The target is a VPLPA-CTERM protein sorting domain-containing protein from Oxalobacteraceae.

Target sequence: MKKLFCAALLAASFASAAQAEVYNFSYTFGGNGLVIDGSMNGTLHGDLLDDISDVKINFNGNAFSGTLYQAAWNEQTNNWDNTLGAVVSTNAAKNNFVFVDASEPANFHNNYFYFTNNSSIGSEVFAVSYSRGDIALDNPANAHGGWSLAVSPVPEPAGGAMLLAGLGLMGVLARRRRM

Starting minibinder sequence: SRLEEILAALREAKEAVAEELRRASDIFQKVGLAVKVFKTVVKKVGVEDEEESRLTYKLVAEAFEQ

Co-folded model of the target and the binder:
Amino acid sequence: MKKLFCAALLAASFASAAQAEVYNFSYTFGGNGLVIDGSMNGTLHGDLLDDISDVKINFNGNAFSGTLYQAAWNEQTNNWDNTLGAVVSTNAAKNNFVFVDASEPANFHNNYFYFTNNSSIGSEVFAVSYSRGDIALDNPANAHGGWSLAVSPVPEPAGGAMLLAGLGLMGVLARRRRM
Amino acid sequence: SRLEEILAALREAKEAVAEELRRASDIFQKVGLAVKVFKTVVKKVGVEDEEESRLTYKLVAEAFEQ
Repeated sequence: MKKLFCAALLAASFASAAQAEVYNFSYTFGGNGLVIDGSMNGTLHGDLLDDISDVKINFNGNAFSGTLYQAAWNEQTNNWDNTLGAVVSTNAAKNNFVFVDASEPANFHNNYFYFTNNSSIGSEVFAVSYSRGDIALDNPANAHGGWSLAVSPVPEPAGGAMLLAGLGLMGVLARRRRM
Repeated sequence: SRLEEILAALREAKEAVAEELRRASDIFQKVGLAVKVFKTVVKKVGVEDEEESRLTYKLVAEAFEQ
């Protein structure tokens, strides 16, 4: 009786597993054709990602370093606000973010990528890879058409890992039947 | 020379934001000011090609480190 109750609790816990996903994004600048691409973790609600973490950005093949700082433009203060975090959307018109690579504080060569659609700062997309000397800026006419944000395939165990998990389960079941 | 035009515009644009730069307390404010200065210089000088844009941004970034 107690064992059946514990098994039911474990099964219920697994059934309520988190829905966090990996999202791939890209932006192709209309002016010079340079490309931002990368990934981030988040939970999609409608067309907005929540709980954004593990942001990885490549600009023209140059990866941003370390954990990126993130913020959104706050219209009320006319300033970036890191307490709200980045606002990232499948709809480019709702994007409001900056990601900053602050890898060398004593020697500030920041890499950054920002995408804004706010009335007080304007609509623009801007990226810098200082170490490469790459910079790109797009006006509003190109911002929506160049943005892509889509879920990666659900991270399932690699084929070998799933196979090992399956073999392990069958082994346990086989032992119980023989015992 | 073209470099002298860029540097003169940069000095002027950076002076125009000097108070904001002194008050800038975090990386986001500094990035915003660097972008503002870069855009001001590009507009004033009429920077048109990619090489000049890269040079201009490098000079802006170096100015903000000092």

Every structure and outcome here is a computed prediction, with nothing measured in a laboratory.

## Round 1: Positions 28 and 29

In the starting design, the first baseline, binder Phe28 nestles among target Tyr69, Gln70, Ala71, Trp80, Asn82, Val98 and Val100, while binder Gln29 touches target Asn79. What happens on changing Phe28 to Tyr and Gln29 to Glu?

Result: The variant is predicted to bind more weakly, and the baseline stands. It cannot be placed reliably on the target, so contacts offer no explanation, and this round alone cannot separate the two substitutions.

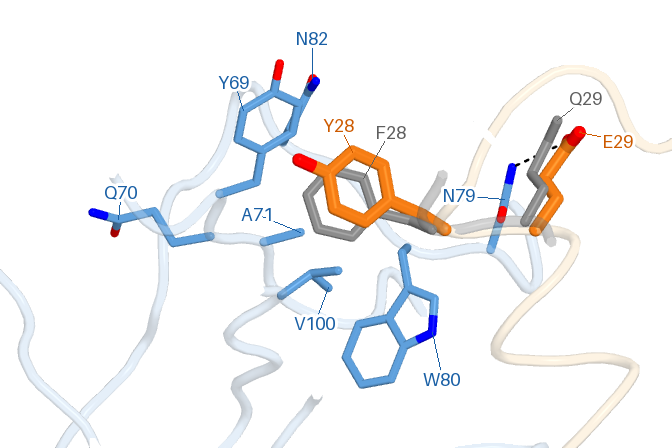
Phe28 to Tyr and Gln29 to Glu near target Tyr69, Asn79 and Trp80, with old side chains gray, new ones orange and target residues blue. Each close-up shows one of several predicted models, with close polar atoms joined by dashes; some don't hold up in repeat predictions, and the text doesn't count them.

## Round 2: Position 27

Binder Ile27 rests against target Phe108 and Asn110. What does shortening Ile27 to Val do?

Result: The substitution is predicted to be neutral and is not kept. Valine touches target Tyr69 and Pro105 instead, perhaps an even trade.

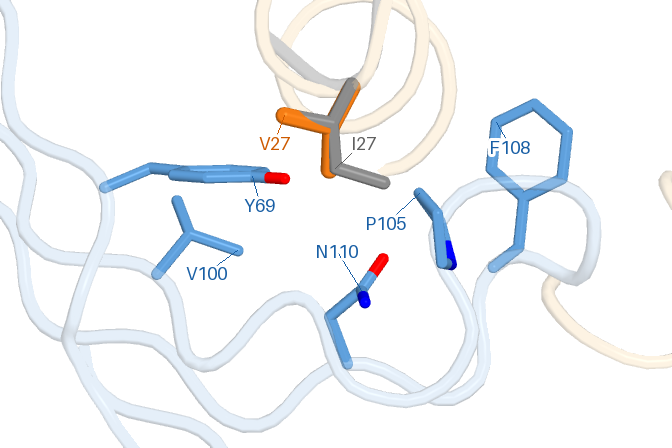
Ile27 to Val among target Tyr69, Pro105, Phe108 and Asn110.

## Round 3: Position 64

Binder Phe64, in helix 3, has no consistent contact with the target. How does Phe64 to Leu fare?

Result: The modelled interaction gets much stronger, and this becomes the baseline. Leu64 meets target Phe108, as does binder Leu21, and binder Lys30 reaches target Ala106 and Asn107. Leucine may fit better around the Phe108 ring, outweighing a salt bridge and a hydrogen bond lost elsewhere.

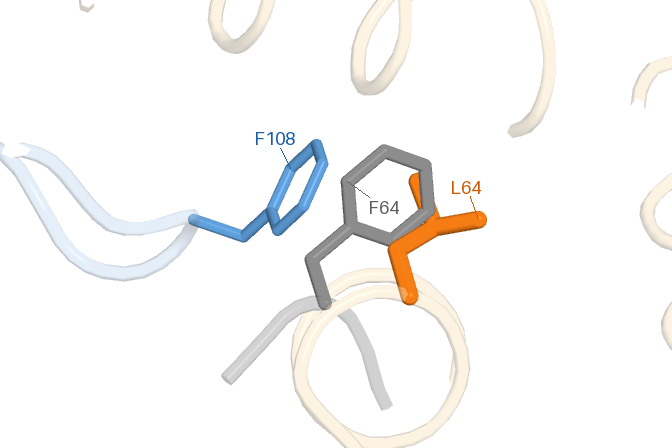
Phe64 to Leu beside target Phe108.

## Round 4: Position 38

Binder Phe38, in helix 2, lies against target Phe126. What follows from Phe38 to Tyr, which adds a hydroxyl?

Result: This design is predicted to bind more tightly and becomes the baseline. Tyr38 touches both target Phe126 and Ile135, and binder Arg54 regains its salt bridge to target Asp134. The longer side chain may cover this hydrophobic patch more fully.

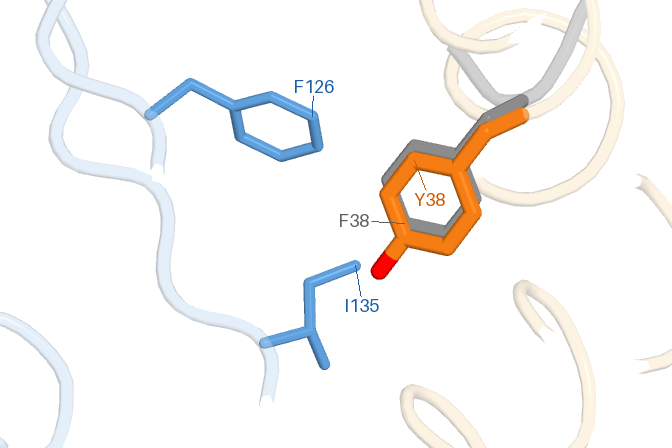
Phe38 to Tyr with target Phe126 and Ile135.

## Round 5: Positions 28 and 50

Binder Phe28 occupies the patch around target Tyr69, Trp80 and Val100, while binder Glu50 grazes target Asn32 and Leu34. What is the effect of Phe28 to Asp with Glu50 to Asp?

Result: The pair is predicted to be strongly deleterious and is dropped. The binder shifts, with Asp28 touching only target Trp80 and hydrogen-bonding to Tyr69, and Asp50 has no lasting contact. Replacing a large ring with a small charged group on a hydrophobic surface is the likely cause, though neither substitution is tested alone.

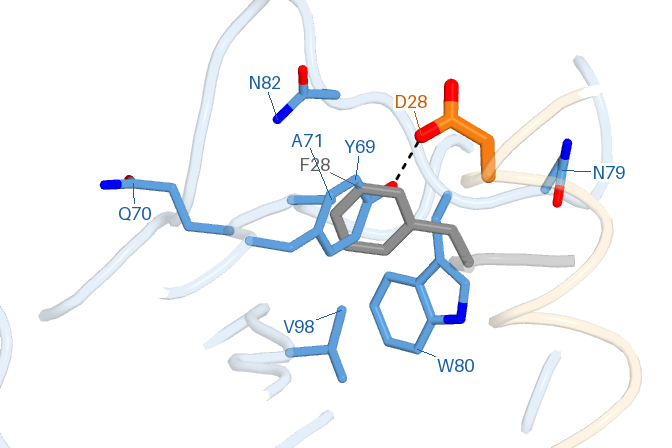
Phe28 to Asp among target Tyr69, Ala71, Trp80 and Val98.

## Round 6: Positions 30 and 35

In binder helix 2, Lys30 touches target Ala106, Asn107 and Phe108, and Val35 faces target Tyr112, Tyr114 and Phe126. What do Lys30 to Arg and Val35 to Ala do together?

Result: The combination is predicted to be beneficial, and both enter the baseline. Arg30 retains target Asn107 and Phe108, Ala35 retains target Tyr114 and Phe126, and binder Glu50 gains a hydrogen bond to target Asn32. Alanine may let the helix settle against the aromatic rings, but either substitution could be responsible.

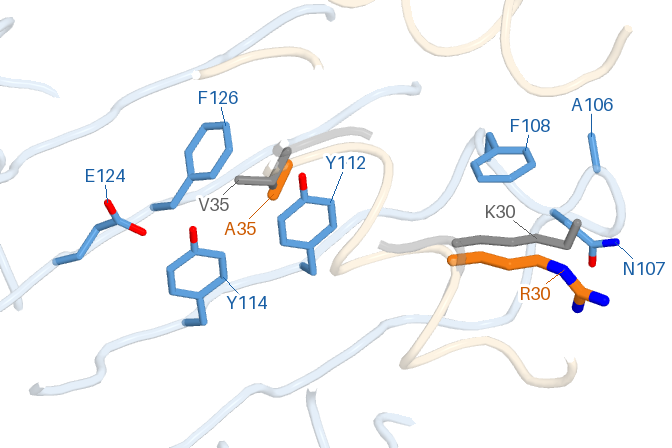
Lys30 to Arg and Val35 to Ala near target Asn107, Phe108, Tyr114 and Phe126.

## Round 7: Position 35

Binder Ala35 sits against target Tyr114 and Phe126. How does the more polar choice, Ala35 to Ser, compare?

Result: Predicted binding is about the same, so alanine stays. Serine touches both rings plus target Tyr112, suggesting that a small hydroxyl can be accommodated.

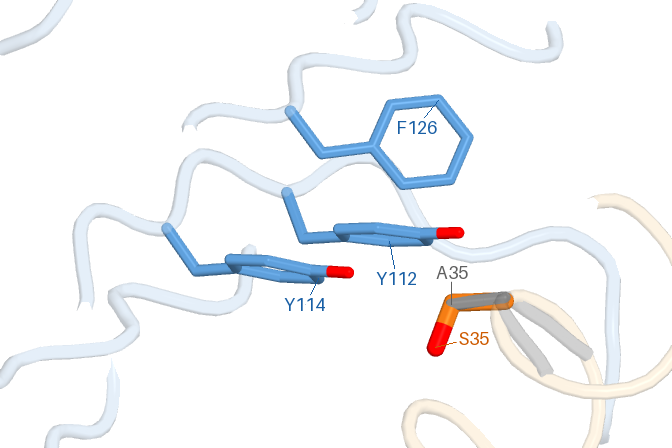
Ala35 to Ser facing target Tyr112, Tyr114 and Phe126.

## Round 8: Position 29

Binder Gln29 only brushes target Asn79. What comes of Gln29 to Val?

Result: The modelled interaction holds steady, and the baseline is retained. Valine makes the same glancing contact, probably burying too little surface to matter.

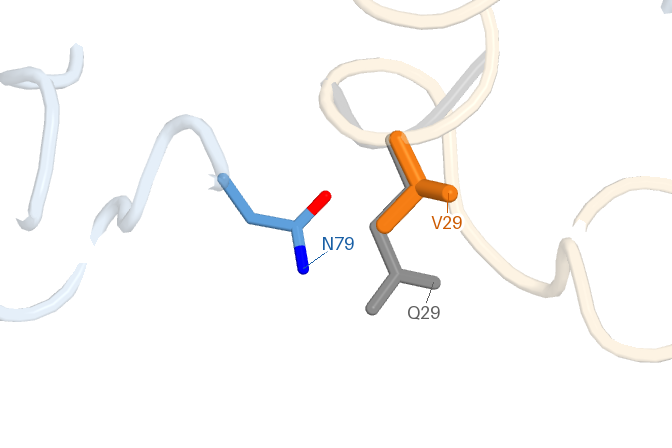
Gln29 to Val beside target Asn79.

## Round 9: Position 31

Binder Val31 contacts Val100 and Tyr112 on the target's strands. What does lengthening Val31 to Met do?

Result: It is predicted to be neutral, and valine remains. Methionine additionally reaches target Trp80 and Val98, but contacts lost elsewhere, including binder Ala35 with target Tyr114, may offset that gain.

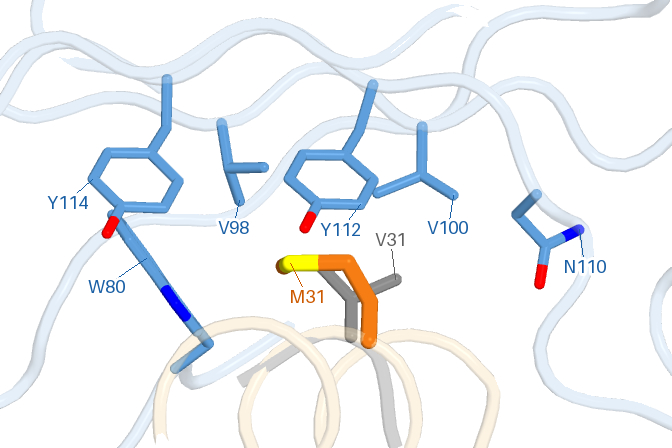
Val31 to Met among target Trp80, Val98, Val100 and Tyr112.

## Round 10: Position 35

The methyl group of binder Ala35 meets target Tyr114 and Phe126. What happens with the larger, more hydrophobic Ala35 to Ile?

Result: The design is predicted to bind far more weakly and is set aside. Isoleucine touches both rings and target Tyr112, yet binder Lys39, Glu50 and Glu65 each lose a contact. Bulkier than alanine, serine or the original valine, it may prop the binder away from the surface.

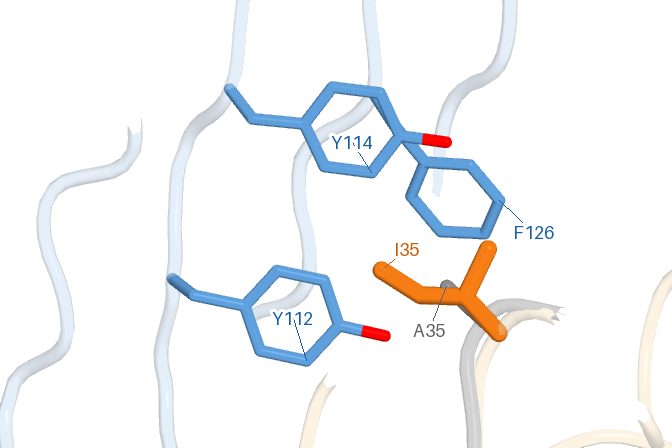
Ala35 to Ile facing target Tyr112, Tyr114 and Phe126.

## Round 11: Position 39

Binder Lys39 forms a salt bridge with target Glu124 and touches target Leu137. How does Lys39 to Ile fare?

Result: No real change in binding is predicted, and lysine stays. Isoleucine contacts target Gly122 and Ser123 instead. The salt bridge may contribute little, as is common for charge pairs exposed to water.

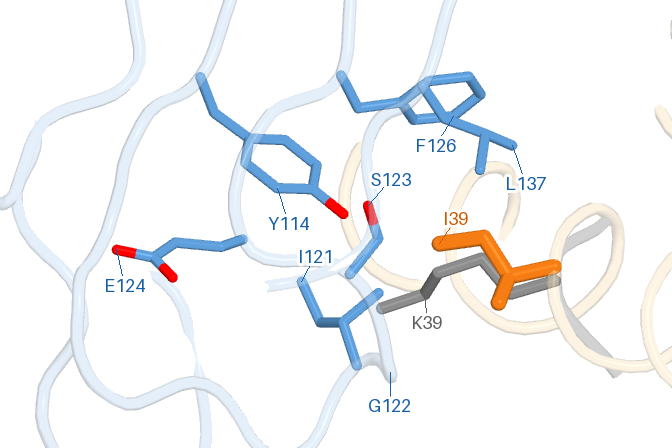
Lys39 to Ile near target Gly122, Ser123, Glu124 and Leu137.

## Round 12: Position 65

Binder Glu65 hydrogen-bonds to the backbone of target Asn107 and Phe108 and leans on the latter. What is the effect of Glu65 to Ala?

Result: The substitution is predicted to be neutral and is not carried forward. Alanine still touches both loop residues, which suggests that the hydrogen bonds add little overall.

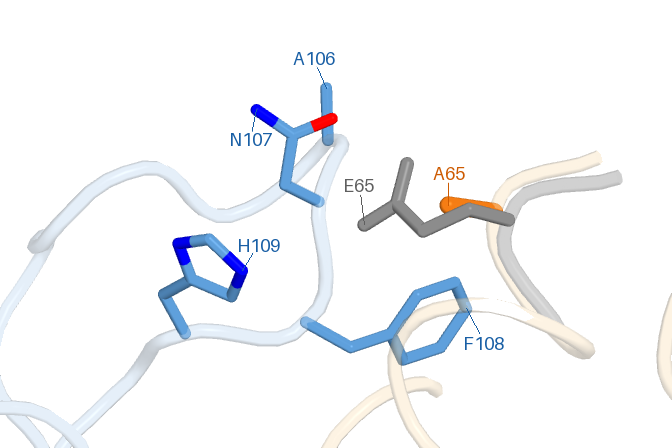
Glu65 to Ala beside target Asn107, Phe108 and His109.

## Round 13: Position 29

Binder Gln29 makes light contact with target Asn79. What does Gln29 to Glu do by itself?

Result: The modelled interaction is essentially unchanged, and glutamine stays. Glutamate likewise just skims target Asn79. This points to Phe28 to Tyr as the likelier cause of the loss in round 1, although the baseline differs.

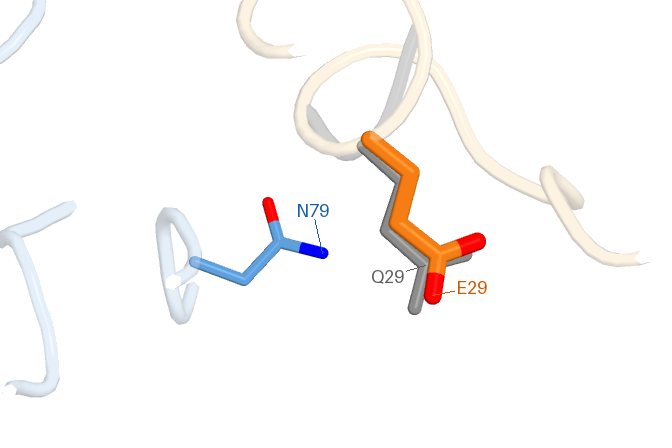
Gln29 to Glu beside target Asn79.

## Round 14: Positions 30 and 31

Binder Arg30 lies along target Asn107 and Phe108, and binder Val31 meets target Val100 and Tyr112. What follows from Arg30 to Thr with Val31 to Tyr?

Result: The modelled interaction gets much weaker, so neither is kept. Thr30 retains only target Phe108. Tyr31 keeps valine's partners and hydrogen-bonds to target Asn110, but binder Leu21 and Ile27 lose contacts. A rigid ring may crowd a site that accepts flexible methionine, though threonine could also contribute.

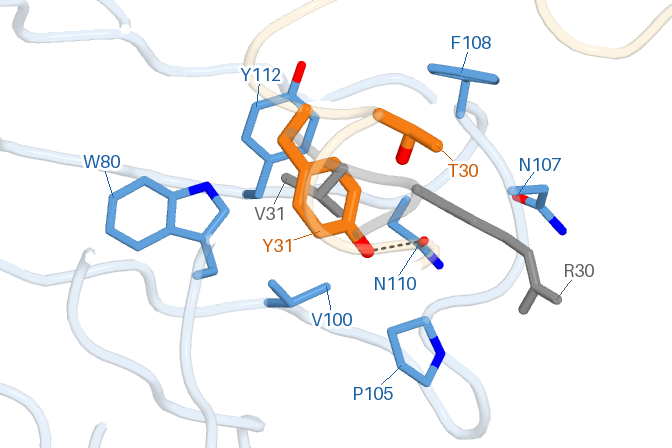
Arg30 to Thr and Val31 to Tyr near target Val100, Phe108, Asn110 and Tyr112.

## Round 15: Position 27

Binder Ile27 now touches target Val100, Ala102 and Asn110. How does Ile27 to Leu compare?

Result: It is predicted to bind about as tightly, and isoleucine remains. Leucine exchanges target Asn110 for Tyr69 and keeps the other two, probably offering similar hydrophobic coverage.

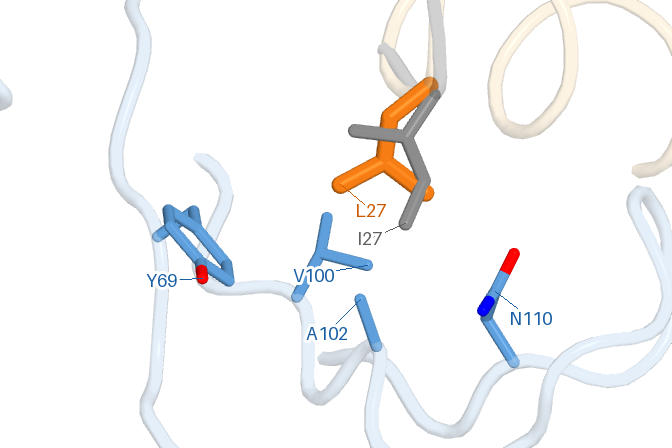
Ile27 to Leu among target Tyr69, Val100, Ala102 and Asn110.

## Round 16: Position 27

Binder Ile27 contacts target Val100, Ala102 and Asn110 from early in helix 2. What does Ile27 to Pro do?

Result: Proline is predicted to be neutral and is not adopted. It touches only target Ala102, while binder Leu33 gains contact with target Phe108. Proline is often tolerated in a helix's first turn, which may apply here.

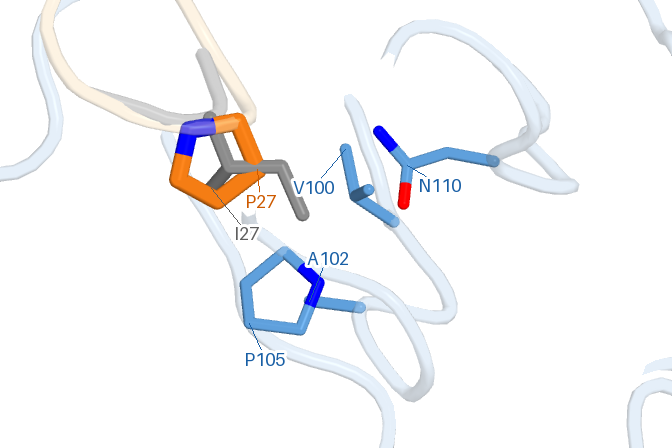
Ile27 to Pro near target Val100, Ala102, Pro105 and Asn110.

## What the predictions favor

The best design is the baseline from round 6, carrying Lys30 to Arg, Val35 to Ala, Phe38 to Tyr and Phe64 to Leu. It is predicted to bind far more tightly than the start, with a confidently modelled interface.

Final sequence: SRLEEILAALREAKEAVAEELRRASDIFQRVGLAAKVYKTVVKKVGVEDEEESRLTYKLVAEALEQ

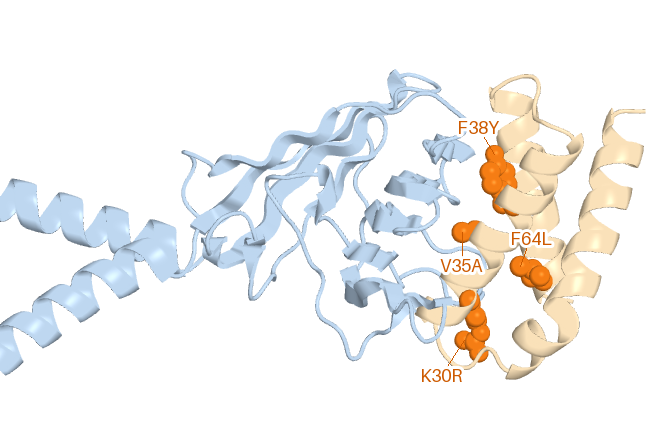
The final complex, with the target pale blue, the binder pale orange and the substituted side chains as orange spheres.

The predictions favor a binder that fits closely against the target's aromatic and hydrophobic surfaces. That means phenylalanine at binder position 28 for the patch around target Tyr69 and Trp80, and leucine at 64, which joins binder Leu21 and Arg30 around target Phe108. Along the target's strands, they favor valine or methionine at binder position 31, small alanine or serine at 35, and tyrosine at 38. Binder Tyr57 also makes extensive contact there, including a hydrogen bond to target Tyr112, but is never varied.

Binder positions 27, 29, 39 and 65 tolerate every single substitution tried, even when a salt bridge or hydrogen bonds disappear. The clearest thing to avoid is isoleucine's bulk at 35. Aspartate or tyrosine at 28, and tyrosine at 31 alongside threonine at 30, also look unfavorable, although those predictions come only from paired substitutions.